Student: The target is bacterial ribosomal RNA large subunit methyltransferase H.

Target sequence: MAFGYRLLWIGRRARDPLLESAGDYATRLARYAPLERAMIRDSDKAGEGHALLEKLRAGDHIVCLDERGKTPTTVELSHCITGWMKNQRAVVFVIGGADGLHDDVKARARETISLSRFTLPHRLAQVVLLEQLYRAHTLLKGEKYHRA

Starting binder sequence: MFFDEARMEIYFELMSHLPRDESQELAREVRARIRQLREELRRAGGEERENLRARLEFLERMYRVFERNLQ

Tutor: All the structures and outcomes we discuss are model-based predictions, untested by experiment.

Student: What happens to the binder with arginine in place of Leu26 and proline in place of Glu29?

Tutor: It ranks lower, so the starting design remains our template. Neither version is placed reliably on the target, so contacts offer no explanation, though proline may disturb helix 2, where both substitutions sit.

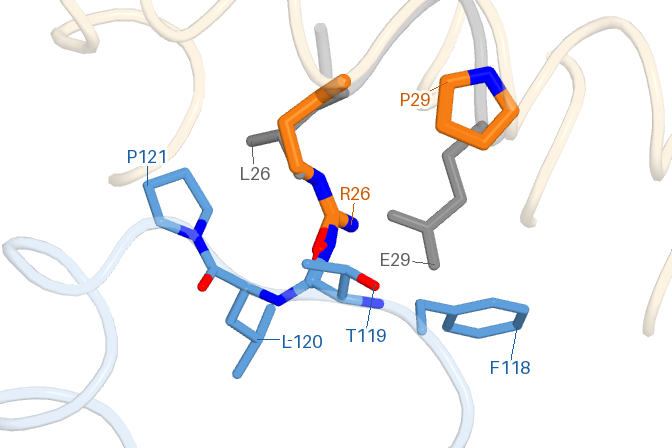
Arg26 and Pro29 near target Phe118 to Pro121, with the old binder overlaid on the new pose; old side chains are gray, new ones orange and target residues blue. In every panel, a dashed line is a polar contact in that particular model; some don't hold up in repeat predictions, and the text doesn't count them.

Student: And valine in place of Ile10?

Tutor: Predicted binding is essentially unchanged, and the template stays. This shortens a helix 1 side chain, but the pose remains uncertain.

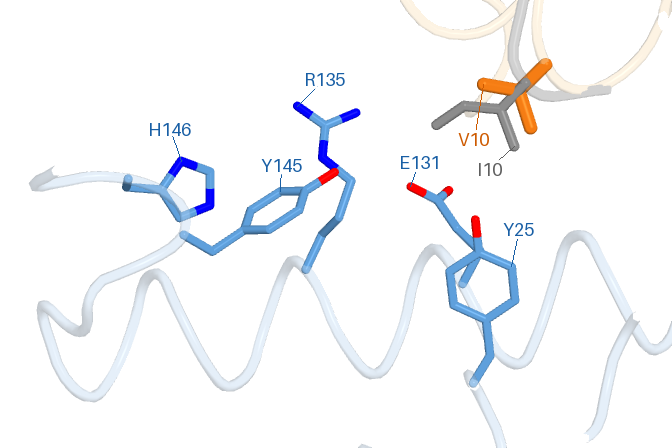
Valine in place of Ile10, with target Tyr25, Arg135 and Tyr145.

Student: What about serine in place of Asp4?

Tutor: The variant ranks about level and is not kept. Removing this loop charge still leaves the binder without a dependable pose.

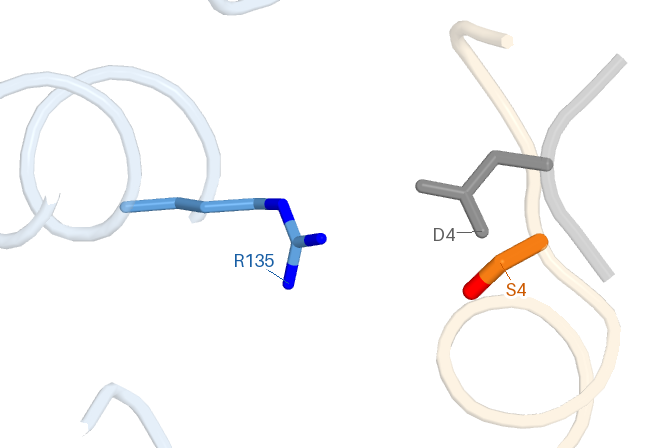
Serine in place of Asp4, with target Arg135.

Student: Asparagine in place of Met1, with aspartate in place of Arg55?

Tutor: Predicted binding is about the same, so neither is adopted. Contacts do emerge: Asp55 in helix 3 rests against target Phe118, while Asn1 at the chain's tip only grazes target Thr73.

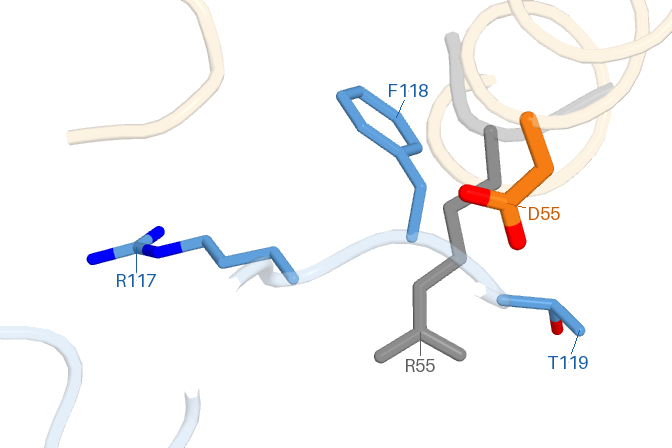
Aspartate in place of Arg55, with target Arg117, Phe118 and Thr119.

Student: How about valine in place of Arg33, again with aspartate in place of Arg55?

Tutor: Predicted binding is improved, and this becomes the template. Where the pose was uncertain, Val33 in helix 2 and Asp55 now meet target Phe118, and Asp55 forms a salt bridge with target Arg117. Shedding positive charges plausibly suits a loop bearing an arginine and an aromatic ring, but neither substitution is tested alone.

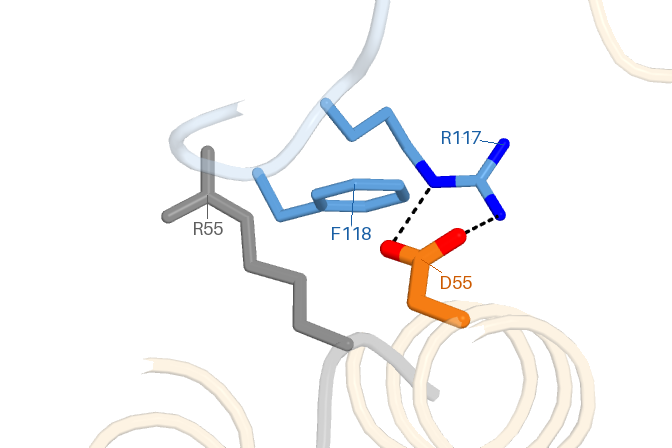
Aspartate in place of Arg55, with target Arg117 and Phe118.

Student: What does phenylalanine in place of Met15 do?

Tutor: It ranks higher and is carried forward. Both side chains reach from helix 1 to target Leu124; the rigid ring may cover that hydrophobic surface better than flexible methionine.

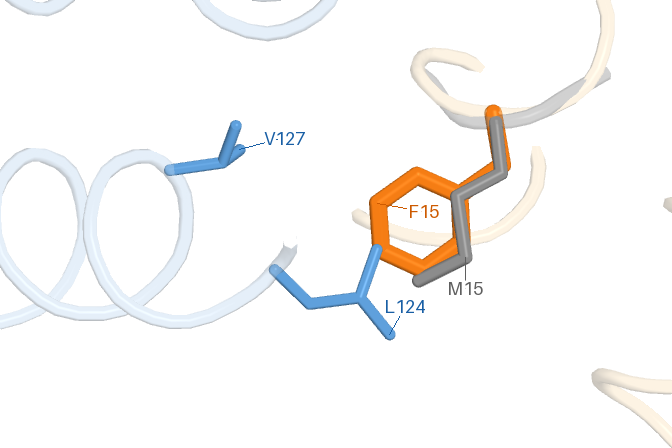
Phenylalanine in place of Met15, with target Leu124 and Val127.

Student: And glutamine in place of Tyr11?

Tutor: Predicted binding is reduced, so tyrosine stays. From helix 1, it lies against target Val128 and Glu131 and hydrogen-bonds to Glu131 and Gln132. With glutamine the pose shifts, leaving this position a backbone hydrogen bond with target Tyr25. Binder Arg7 also loses target Thr74 and Glu131, suggesting that tyrosine helps seat the helix.

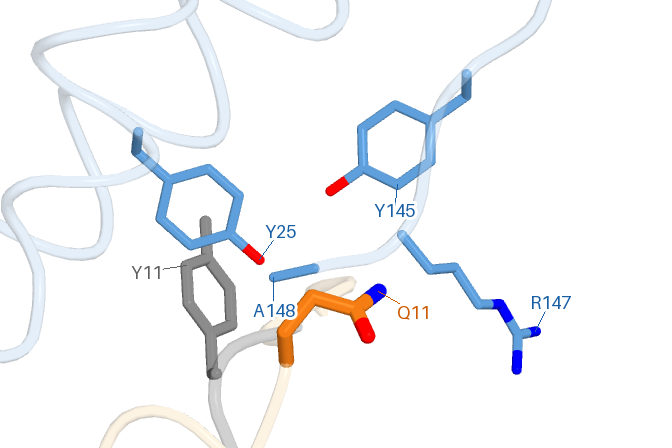
Glutamine in place of Tyr11, with target Tyr25, Tyr145 and Arg147, and the old binder overlaid on the new pose.

Student: Phenylalanine in place of Leu37?

Tutor: That ranks lower and is dropped. Either residue touches target Phe118 from helix 2, but binder Val33 now loses its contact there, perhaps crowded out by the larger ring.

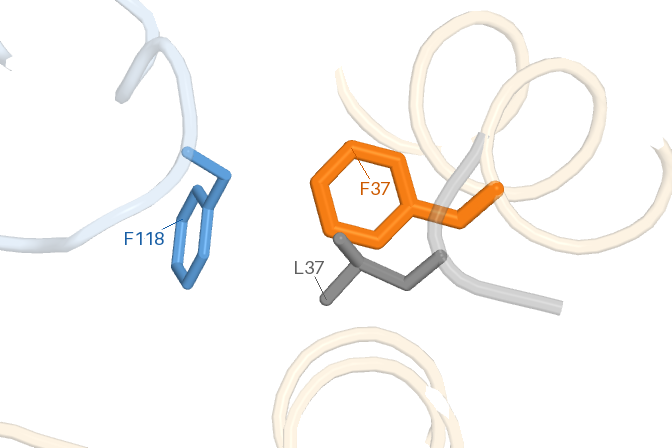
Phenylalanine in place of Leu37, with target Phe118.

Student: What about isoleucine in place of Leu14?

Tutor: Improved predicted binding makes this the template. The helix 1 side chain trades target Tyr25 for Ser21, while binder Val33 slips off target Phe118. Isoleucine's branching may fit better, but the contacts do not clearly explain the gain.

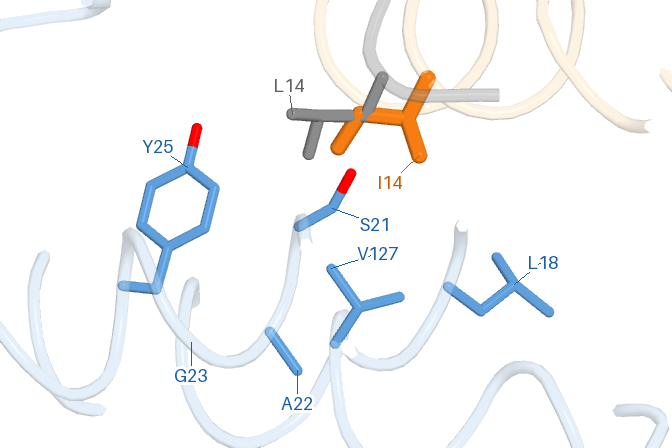
Isoleucine in place of Leu14, with target Ser21, Tyr25 and Val127.

Student: Leucine in place of Phe2, together with phenylalanine in place of Tyr11?

Tutor: Predicted binding is sharply reduced, and neither is kept. In the opening loop, Phe2 leans on target Arg117, whereas Leu2 only brushes target Leu115, Val128 and Gln132. Phe11 contacts target Leu124 and Val128 but lacks the hydroxyl that bonds to Glu131. Either loss could matter.

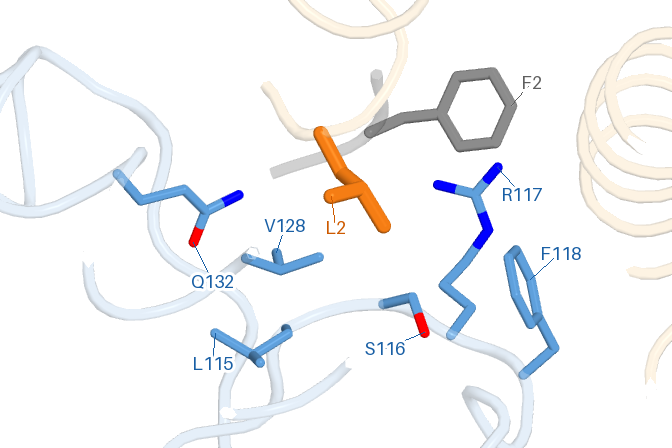
Leucine in place of Phe2, with target Leu115, Arg117, Val128 and Gln132.

Student: What follows from serine in place of Glu25 and leucine in place of Glu29?

Tutor: The variant ranks far lower, so the template stands. In its helix 2, Glu25 forms a salt bridge with target Arg123 and Glu29 sits against target Pro121. The variant cannot be placed reliably, which suggests these acids help orient the binder, though their roles are not separated.

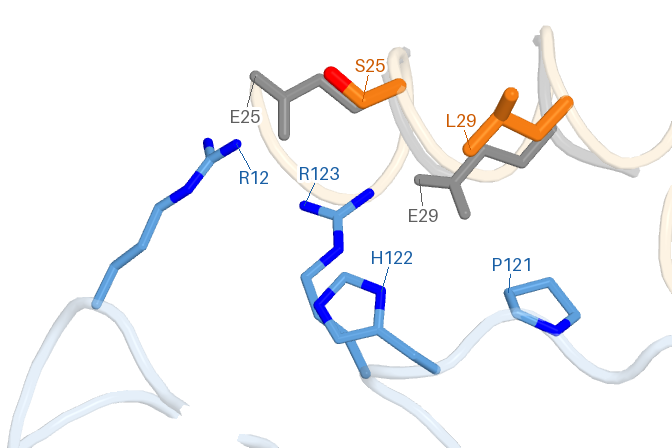
Ser25 and Leu29 near target Pro121, His122 and Arg123, with the variant overlaid on the template's pose.

Student: Glutamate in place of Ala6, plus valine in place of the binder's Leu18?

Tutor: This ranks higher, and both join the template. Ala6 in helix 1 has no lasting contact, whereas Glu6 makes a salt bridge with target Arg135. In the loop, Val18 keeps the contact with target Leu18 but gives up Pro17. Binder Ile14 and Phe66 also gain target Val127 and Leu124, respectively. Charge pairing, closer packing or both may be responsible.

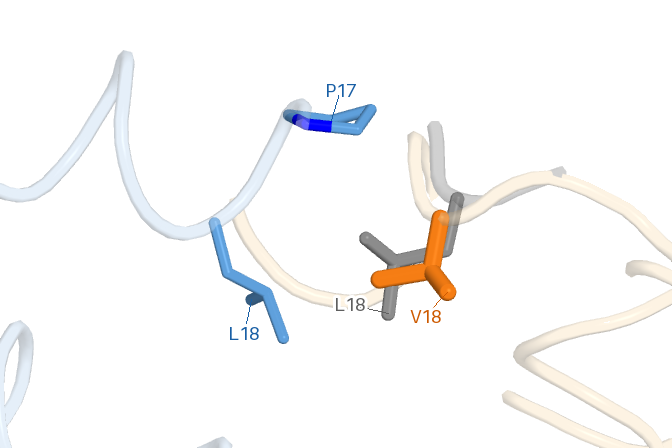
Valine in place of binder Leu18, with target Pro17 and Leu18.

Student: How about proline in place of Phe3 and tyrosine in place of Met8?

Tutor: Predicted binding is reduced; both are discarded. Loop position 3 still touches target Phe118, and position 8 in helix 1 has no steady contact either way. The cost may be indirect: binder Met1 gains target Thr71, but binder Glu6, Arg7 and Phe15 lose their links to target Arg135, Thr74 and Leu18, respectively.

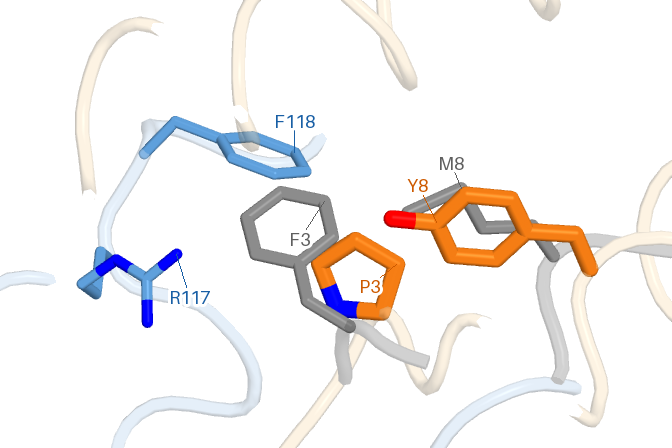
Proline in place of Phe3 and tyrosine in place of Met8, with target Arg117 and Phe118.

Student: And arginine in place of Phe3?

Tutor: It ranks lower, so phenylalanine remains. Packing against target Phe118 gives way to a positive charge beside target Arg117, probably a repulsive pairing. Binder Glu6 again loses its salt bridge.

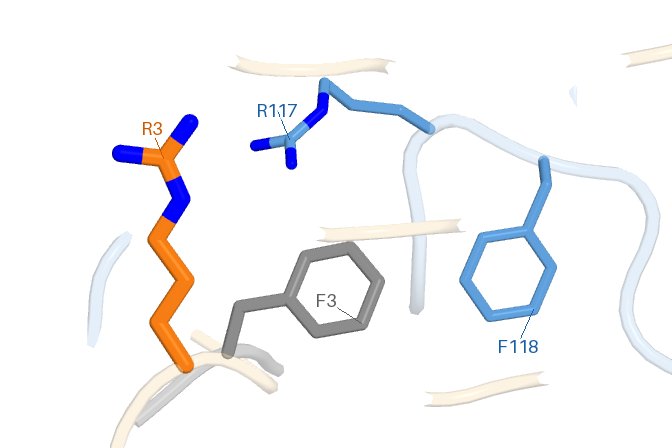
Arginine in place of Phe3, with target Arg117 and Phe118.

Student: Lysine in place of Arg7, with tyrosine in place of Met8?

Tutor: The pair reduces predicted binding and is not kept. Like arginine, lysine reaches from helix 1 to lie along target Arg135, but its hydrogen bond goes to target Gln132 instead of Thr74. Binder Phe15 also loses target Leu18. Tyr8 makes no steady contact, yet it may share the blame.

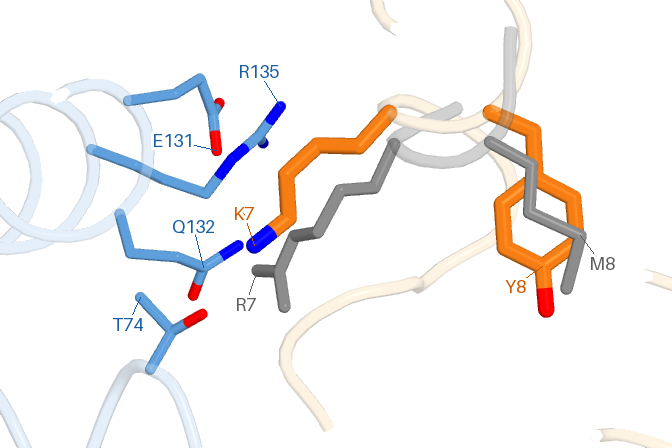
Lysine in place of Arg7 and tyrosine in place of Met8, with target Thr74, Gln132 and Arg135.

Student: What does leucine in place of Arg7 do?

Tutor: Predicted binding is greatly reduced, and arginine stays. Leucine touches target Glu131 but cannot supply the hydrogen bond to target Thr74. Binder Glu22 gains a salt bridge with target Arg123, while binder Glu6 and Glu29 lose theirs and Phe66 leaves target Leu124. Arginine's long polar reach apparently outweighs having the like charge of target Arg135 nearby.

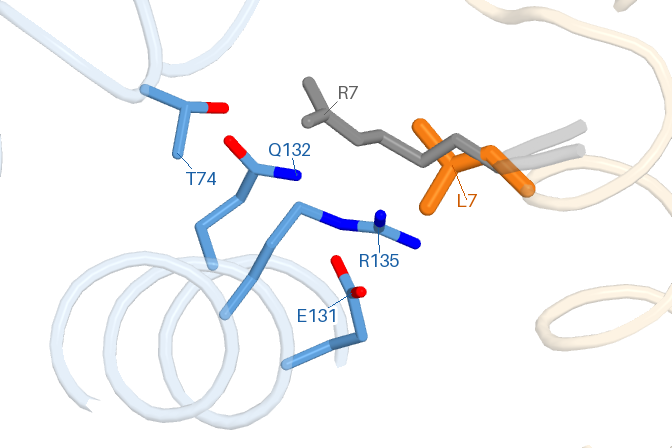
Leucine in place of Arg7, with target Thr74, Glu131 and Arg135.

Student: Which design ranks highest overall?

Tutor: The current template, carrying Glu6, Ile14, Phe15, Val18, Val33 and Asp55. It ranks far above the start, and its interface is predicted with confidence.

Final binder sequence: MFFDEERMEIYFEIFSHVPRDESQELAREVRAVIRQLREELRRAGGEERENLRADLEFLERMYRVFERNLQ

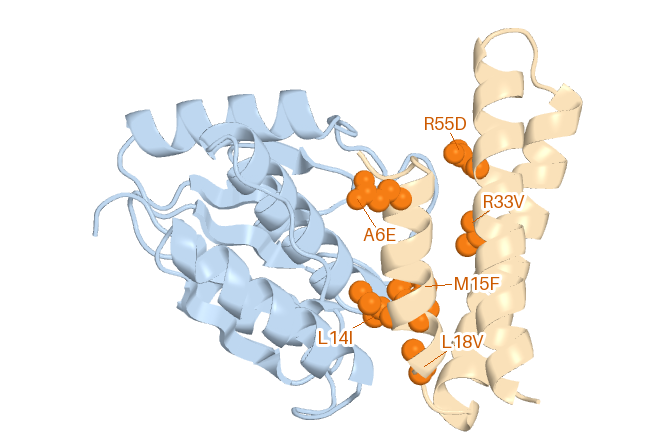
The final complex, with the target pale blue, the binder pale orange and side chains that differ from the start as orange spheres.

Student: So what does this target want from a binder?

Tutor: The predictions favor hydrophobic cover for two patches. Binder Phe3, Val33, Leu37, Phe58 and Leu59 surround target Phe118. Binder Ile14, Phe15, Val18, Leu26, Met62 and Phe66 spread over the surface formed by target Leu18, Leu124 and Val127. Shape matters too: phenylalanine is favored at position 15 but not at 37, and isoleucine outranks leucine at 14.

They also favor acids facing the target's arginines: binder Asp55 at Arg117, Glu25 and Glu29 at Arg123, and Glu6 at Arg135, although the evidence for these comes from paired substitutions. Helix 1 does best with large hydrogen-bonding side chains, Arg7 reaching target Thr74 and Tyr11 reaching target Glu131 and Gln132.

The predictions argue against replacing those two residues, removing binder Glu25 and Glu29 together, adding bulk at position 37, or putting positive charge beside target Arg117.